A nanobody against an actinomycete DUF5753 protein

Our target is a DUF5753 domain-containing protein from Actinomycetes: MEWARAARAGMRRLGDLHSITTYQRTTTFRIHEPAVLPGIVQTEAYQRRMLAWWYGFLNAPDDTEAVLAMRAQRTAVALHPSKRIAIVLGEQAVRTRRGTPEEHADQLSHLMSVARSPYVSVGIIPADAQRRAIASIGFWIFDEAAVALETPTAAIKVTRPNEIELYVELFNQLQAEAIYGHDARRLIAEVIARL

Our starting nanobody is: QVQLQESGGGLVQAGDSLRLSCAASGRTFSIVAYGWFRQAPGKEREFVAASGANTYYADSVKGRFTISRNNAKNTVYLQMNSLKPEDTAVYYCVASPFQPSESTGYPNAYDYWGQGTQVTVSS

The two are predicted to dock like this:
């Protein structure tokens, strides 16, 4: 099991797609996450909560500081003016609290700050939106070169051009269902107000 | 690939109106946002307007310029009213497969650029 082996090695990612090398050579990131915030927009507190759960759940050696350092390096590479970052979130990704109300408010404020960057586009699909596209699992598209998906037990890499084109089309339909700008910020502000 | 071709530029007098058109061809189904930039002689490219999920205008053109689209024809328009000499520039049609952020003045947010059309406004 790829995930079981990765967990025993301490939550470091084993797929070559989520690597410094992949992020460095990628110009355009298309990211869909229905239920969790993408790693490149997570605060350190959010990441620590996620890692603590995984280490406990998988009974794996705690490698938190090494994982945080590697994730900080990847984030610095991705959140750079030379890149194009398009993120489409499900509303649940914004609402699910991983830590204290204060930690979650800080996380959402950070998300809003990233969304103001001129090379970043953040859309949110409202929970009550009429949905046409069917996308039950998150995925990352790196240029038109590869797609990464994860399940609890596997990392999936898609490299066939015809399949990648379908993921790009799926992403385009998800973009069409999302709200942006002031409407997206209003939704985030509403979540913060209820914490 | 997507190709963009502007038309409708020309010489007009201050106070006149002019309508620019931009025809998109190629893989246009992937385009979710269109826009216009302009560049006056000796100056940097300047954002004018963008149309995607939201519509944005530069402060210098709000109330005078209107961006619109005909998706069936893959065409975007810029209606320019109450033209001023400072509107003199080469106007570029731009397009992106991504929704623009609120910081819409970033040229690298737009993947496709037309060749430009000259608009000259005399006093």
């Amino acid at each position: 099991m790829e995930w079981a082996r990765a967990a025993r090695a301490g939550m470091r990612r084993l797929g070559d797609l989520h690597s410094i090398t992949t992020y460095q050579r990628t110009t355009t990131f298309r990211i869909h996450e229905p239920a969790v915030l993408p790693g490149i927009v997570q605060t350190e507190a959010y990441q620590r909560r996620m890692l603590a759960w995984w280490y406990g759940f998988l009974n794996a050696p705690d490698d938190t500081e090494a994982v945080l350092a590697m994730r900080a390096q990847r984030t610095a590479v991705a959140l750079h003016p030379s890149k194009r970052i398009a993120i489409v979130l499900g509303e649940q990704a914004v609402r699910t609290r991983r830590g204290t109300p204060e930690e979650h408010a800080d996380q959402l404020s950070h998300l809003m700050s990233v969304a103001r960057s001129p090379y970043v586009s953040v859309g949110i699909i409202p929970a009550d939106a009429q949905r046409r596209a069917i996308a039950s699992i998150g995925f990352w598209i790196f240029d038109e070169a590869a797609v990464a998906l994860e399940t609890p037990t596997a990392a999936i890499k898609v490299t066939r051009p015809n399949e990648i084109e379908l993921y790009v089309e799926l992403f385009n339909q998800l973009q069409a269902e999302a709200i942006y700008g002031h409407d997206a910020r209003r939704l985030i502000a509403e979540v913060i107000a209820r914490l | 690939q997507v190709q963009l071709q502007e038309s409708g530029g020309g010489l007009v007098q201050a106070g006149d109106s002019l309508r620019l058109s931009c025809a998109a061809s190629g893989r246009t189904f992937s385009i979710v946002a269109y826009g216009w930039f302009r560049q006056a002689p000796g100056k940097e490219r300047e954002f004018v307007a963008a149309s995607g999920a939201n519509t944005y205008y530069a402060d210098s053109v709000k109330g005078r310029f209107t961006i619109s689209r005909n998706n069936a024809k893959n065409t975007v328009y810029l209606q320019m009213n109450s033209l001023k000499p400072e509107d003199t520039a080469v106007y570029y049609c731009v397009a992106s497969p991504f929704q623009p952020s609120e910081s819409t003045g970033y040229p690298n947010a737009y993947d496709y650029w037309g060749q430009g059309t000259q608009v000259t406004v005399s006093s």

Numbering runs sequentially along each chain, without an antibody scheme. The binder's CDR3 lies across target strands bearing T28, R30, R84, A86 and S121, bordered by helix residues R116, F171, Q175 and R185 and loop residues P118 and Y180. All structures and binding outcomes here are computed, with no experiment behind them. Each mutant is built on the best design so far, which we call the parent.

1. We begin with S103→L in CDR3, where serine hydrogen-bonds to the target's R116 backbone and rests against its P118. For this binder, the mutation is predicted to hinder binding greatly. No reliable pose emerges, perhaps because leucine adds bulk while removing a hydrogen-bonding group.

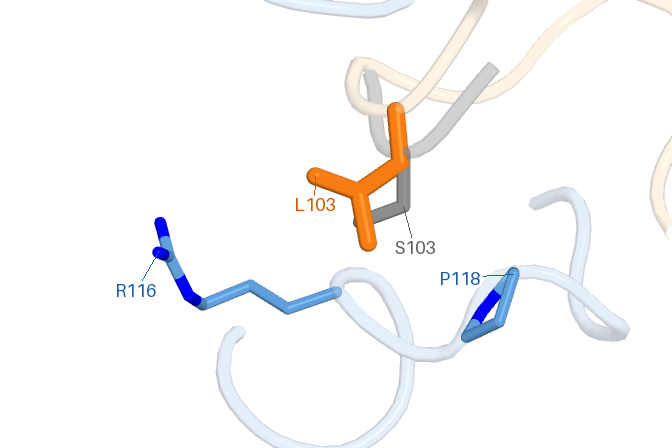
S103→L beside target R116 and P118, with the old side chain gray, the new one orange and target residues blue. Dashes in these pictures mark polar contacts in a single prediction; some don't hold up in repeat predictions, and the text doesn't count them.

2. Y106→R replaces a CDR3 ring lying on target P118. Predicted binding strength is far lower than the parent's, and the model cannot place the mutant with confidence. A flexible, charged chain probably substitutes poorly for an aromatic face against proline.

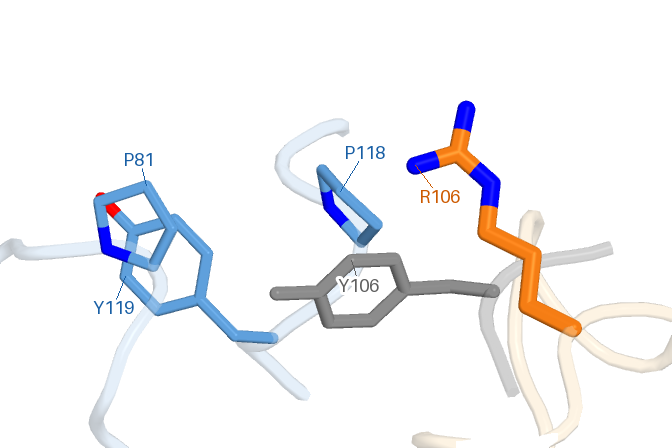
Y106→R with target P81, P118 and Y119.

3. A109→E changes a CDR3 residue whose backbone hydrogen-bonds to target R84. Carrying it, the binder forms a much weaker modelled interaction, with no dependable pose. We might expect glutamate to pair with that arginine, but its length and charge may fit badly here.

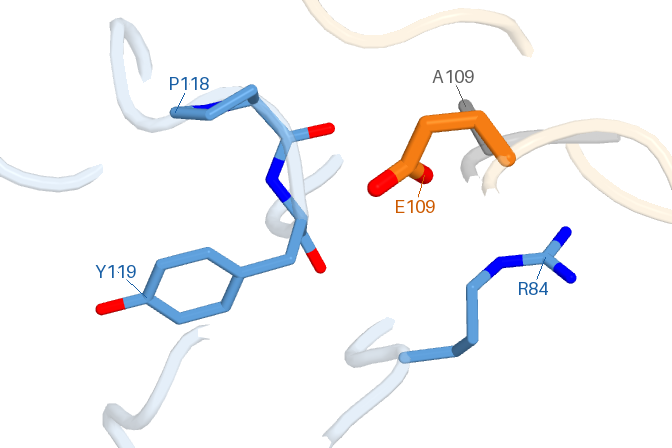
A109→E with target R84, P118 and Y119.

4. In V32→D + S101→Q, the CDR1 valine grazes target Q175, and the CDR3 serine brushes target A115, S117, P118 and V120. The pair is predicted to hinder binding severely, and the pose is uncertain. Either the new charge or the longer glutamine could be responsible.

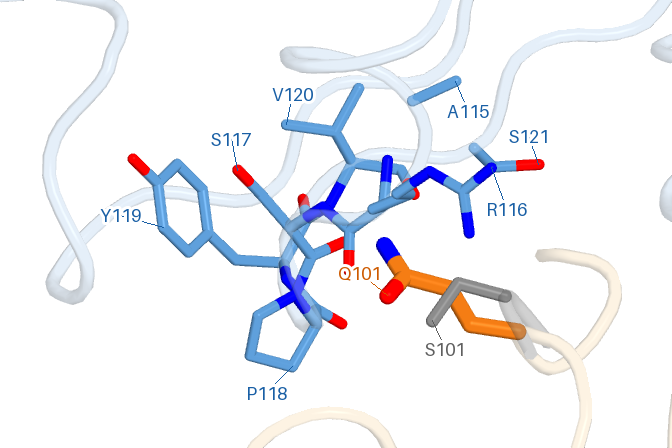
S101→Q laid onto the parent's pose, with target A115 through S121.

5. P100→F alters a CDR3 proline with no consistent target contact. Computed binding is stronger, and this mutant becomes the parent. Phenylalanine only skims target Y180 and G181, but binder Q99 and S101 gain hydrogen bonds to target Q175 and the V122 backbone, respectively. Binder R27 also forms a salt bridge with target E144. Removing proline's constraint may let the loop settle better.

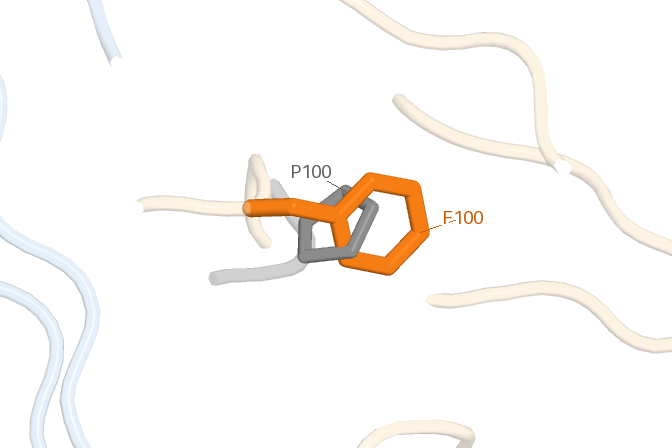
Close-up of P100→F, with no target residue near enough to draw.

6. N108→P replaces a CDR3 asparagine that now only lightly touches target P81, R84 and P118. The modelled interaction is stronger than the parent's, so we carry the mutation forward. The proline backbone hydrogen-bonds to target R84, and binder Y106 reaches target Y119, although the bridge to target E144 disappears. Here, stiffening the loop plausibly helps position its contacts.

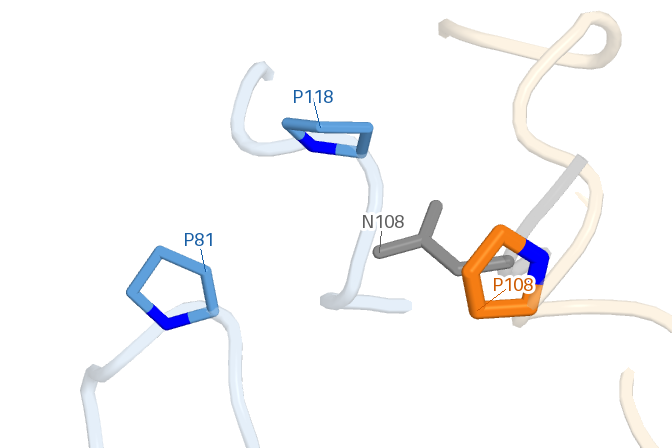
N108→P with target P81 and P118.

7. F29→H + V32→Y changes CDR1, where phenylalanine lies against target E169 and valine grazes target Q175. Together they are predicted to hinder binding greatly, leaving no trustworthy pose. Tyrosine may be too large, but we cannot separate its effect from histidine's.

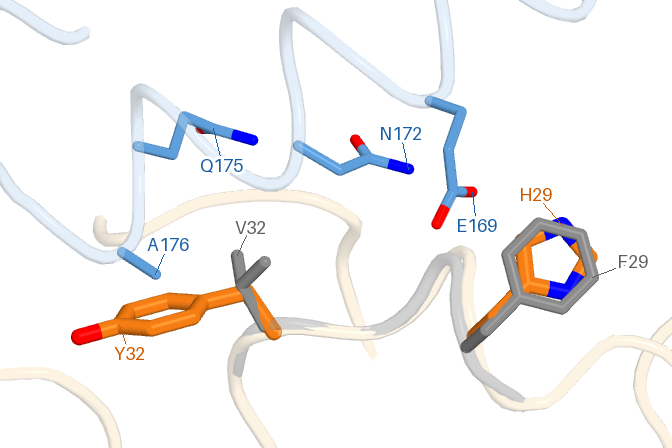
F29→H + V32→Y laid onto the parent's pose, with target E169, N172, Q175 and A176.

8. P97→R + A109→N changes CDR3 residues whose backbones hydrogen-bond to target Q175 and R84, respectively. Predicted binding is about level with the parent, which we keep. Those bonds survive, and asparagine adds hydrogen bonds to target R84 and the P118 backbone. The new arginine, however, sits near the target's positive R30 and R84, so repulsion may cancel the gain.

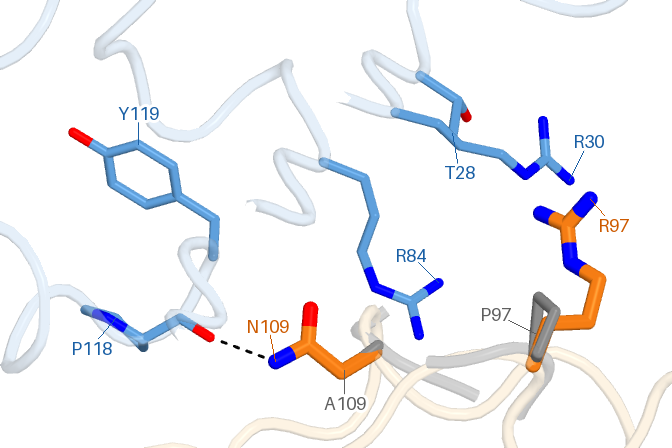
P97→R + A109→N with target R30, R84 and P118.

9. Y110→K replaces a CDR3 tyrosine that has no lasting target contact. The mutant's modelled interaction is far weaker. Lysine touches target T27, while binder S101 trades its bond to the target's V122 backbone for one to S117. Binder E102 and Y106 lose packing on target R116 and Y119, respectively. The tyrosine may support the loop's shape.

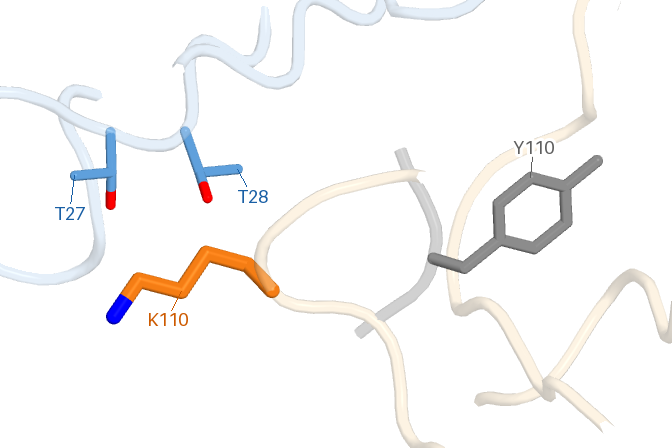
Y110→K with target T27 and T28, the parent laid onto the mutant's pose.

10. In F29→S + P97→E, phenylalanine rests on target E169 and the proline backbone bonds to target Q175. The pair is predicted to help binding, giving us a new parent. Glutamate keeps the backbone bond and forms a salt bridge with target R30, while serine just brushes target N172. Binder V32 and Q99 now pack against target Q175. Charge pairing is an attractive explanation, though neither mutation is tested alone.

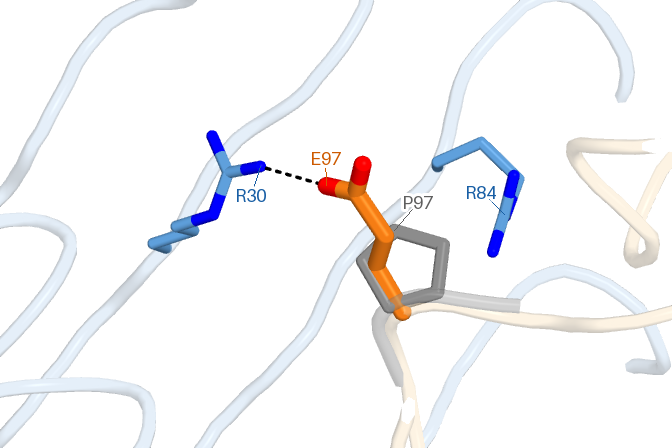
P97→E with target R30 and R84.

11. S103→H revisits a serine that, in this parent, simply rests on target P118. Computed binding is about unchanged, and the parent stays. Histidine keeps that contact and hydrogen-bonds to the target's R116 backbone. Apparently a larger residue can fit here if it is polar.

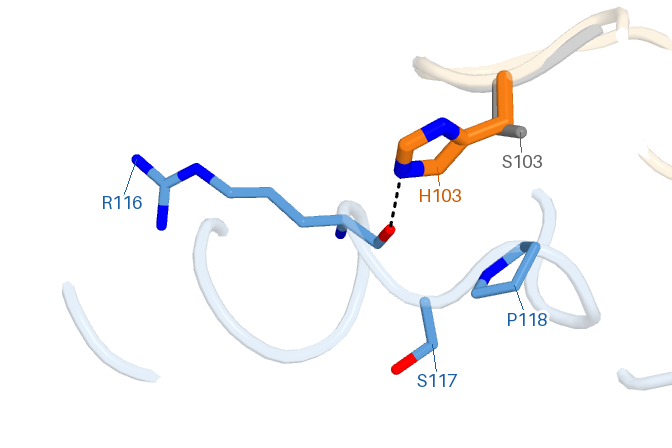
S103→H with target R116, S117 and P118.

12. In V32→I + D111→E, valine packs against target Q175, and the CDR3 aspartate forms a salt bridge with target R84. The modelled interaction roughly matches the parent's, and we keep neither mutation. Isoleucine extends its packing to target A176, while glutamate loses the bridge and only grazes R84. These effects may offset each other.

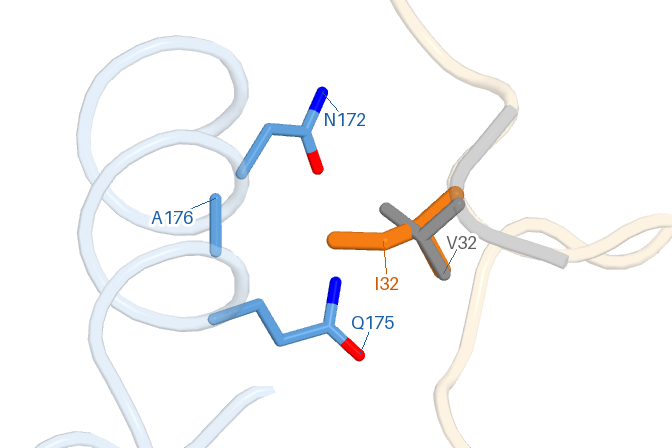
V32→I with target N172, Q175 and A176.

13. R27→I + E97→D replaces a CDR1 arginine now without a stable contact, and the glutamate paired with target R30. The pair is predicted to hinder binding greatly. Aspartate keeps the backbone bond to target Q175 but loses the salt bridge, and isoleucine finds no partner. The pose shifts, costing packing on target F171, Q175 and R185. Aspartate may be too short, though R27→I could contribute.

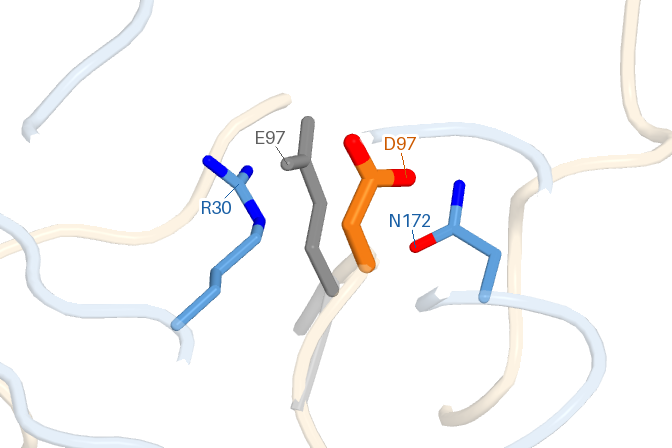
E97→D with target R30 and N172.

14. S101→V replaces the serine hydrogen-bonded to the target's V122 backbone. Predicted binding falls far below the parent's. Valine touches target G181 instead, packing on target Q175 is lost, and binder Y106 loses a hydrogen bond to the target's P81 backbone. The small hydroxyl side chain likely anchors the loop in a way valine cannot.

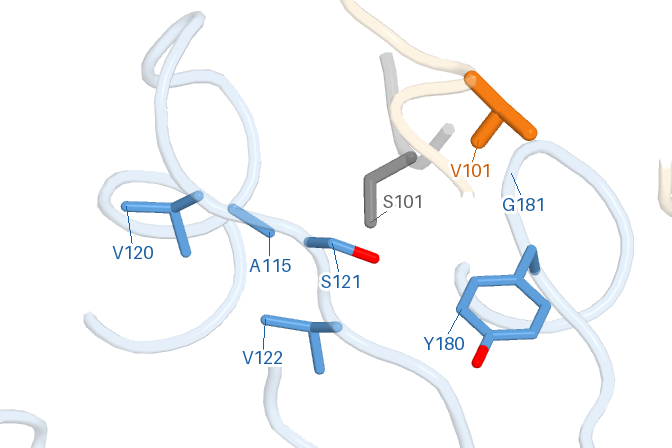
S101→V with target V120, S121, V122 and G181.

15. E102→L changes a CDR3 glutamate that lies against target R116 and R185 and forms a salt bridge with the latter. The mutant's modelled interaction is much weaker. Leucine retains only the R116 contact. Binder S96 also loses its hydrogen bond to target R84, and binder V32 and F98 lose packing on target Q175 and F171, respectively. The charge pair probably steadies the wider interface.

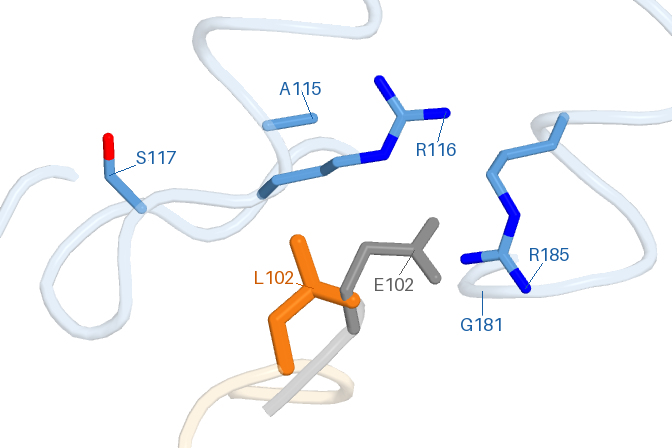
E102→L with target R116 and R185.

16. S103→L is tried on the current parent, whose serine rests on target P118. It is predicted to hinder binding, though less severely than in the starting design. Leucine keeps that contact, but binder V32 comes away from target Q175. Since histidine is tolerated, leucine's shape or lack of polarity seems a likelier cause than size alone.

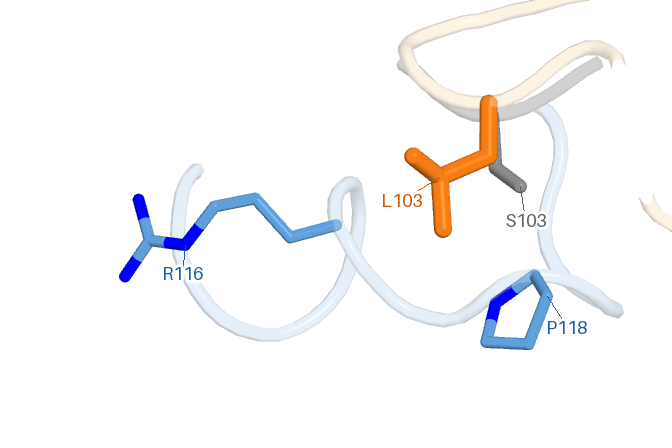
S103→L with target R116 and P118.

The best design is mutant 10, carrying F29→S + P97→E + P100→F + N108→P. Its modelled interface is confident, and its predicted binding is far better than at the start. Its sequence is: QVQLQESGGGLVQAGDSLRLSCAASGRTSSIVAYGWFRQAPGKEREFVAASGANTYYADSVKGRFTISRNNAKNTVYLQMNSLKPEDTAVYYCVASEFQFSESTGYPPAYDYWGQGTQVTVSS

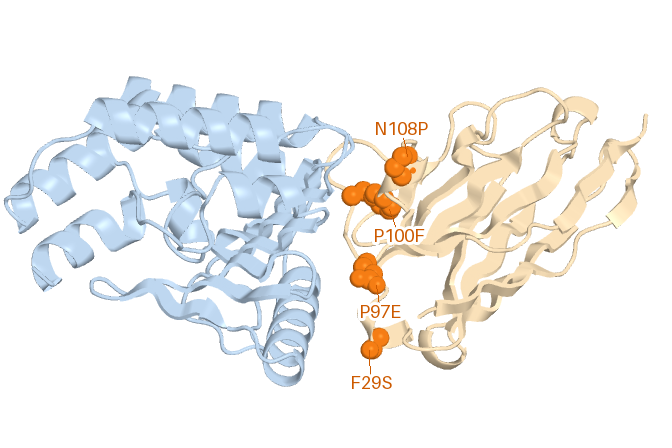
The final complex, with the target pale blue, the binder pale orange and side chains that differ from the start as orange spheres.

So what does this target want? The predictions favor a CDR3 that meets its arginines with well-placed acids: binder E97 for target R30, E102 for R185 and D111 for R84. Between them, binder F98, which is never varied, packs against target T28, R30, R84, A86 and F171. The models also favor small, polar S101 against the target's V122 backbone, aromatic Y106 on target P118 and Y119, and serine or histidine at binder position 103. Binder F100, P108 and Y110 seem to matter mainly through loop shape. Outside CDR3, a modest aliphatic residue at binder position 32 suits target Q175, while CDR2's A53 and N54 meet target Y180.

The predictions argue against valine at binder position 101, leucine at 102 or 103, arginine at 106, glutamate at 109 and lysine at 110. They also suggest caution in changing an acid's length, since the same charge does not guarantee the same salt bridge.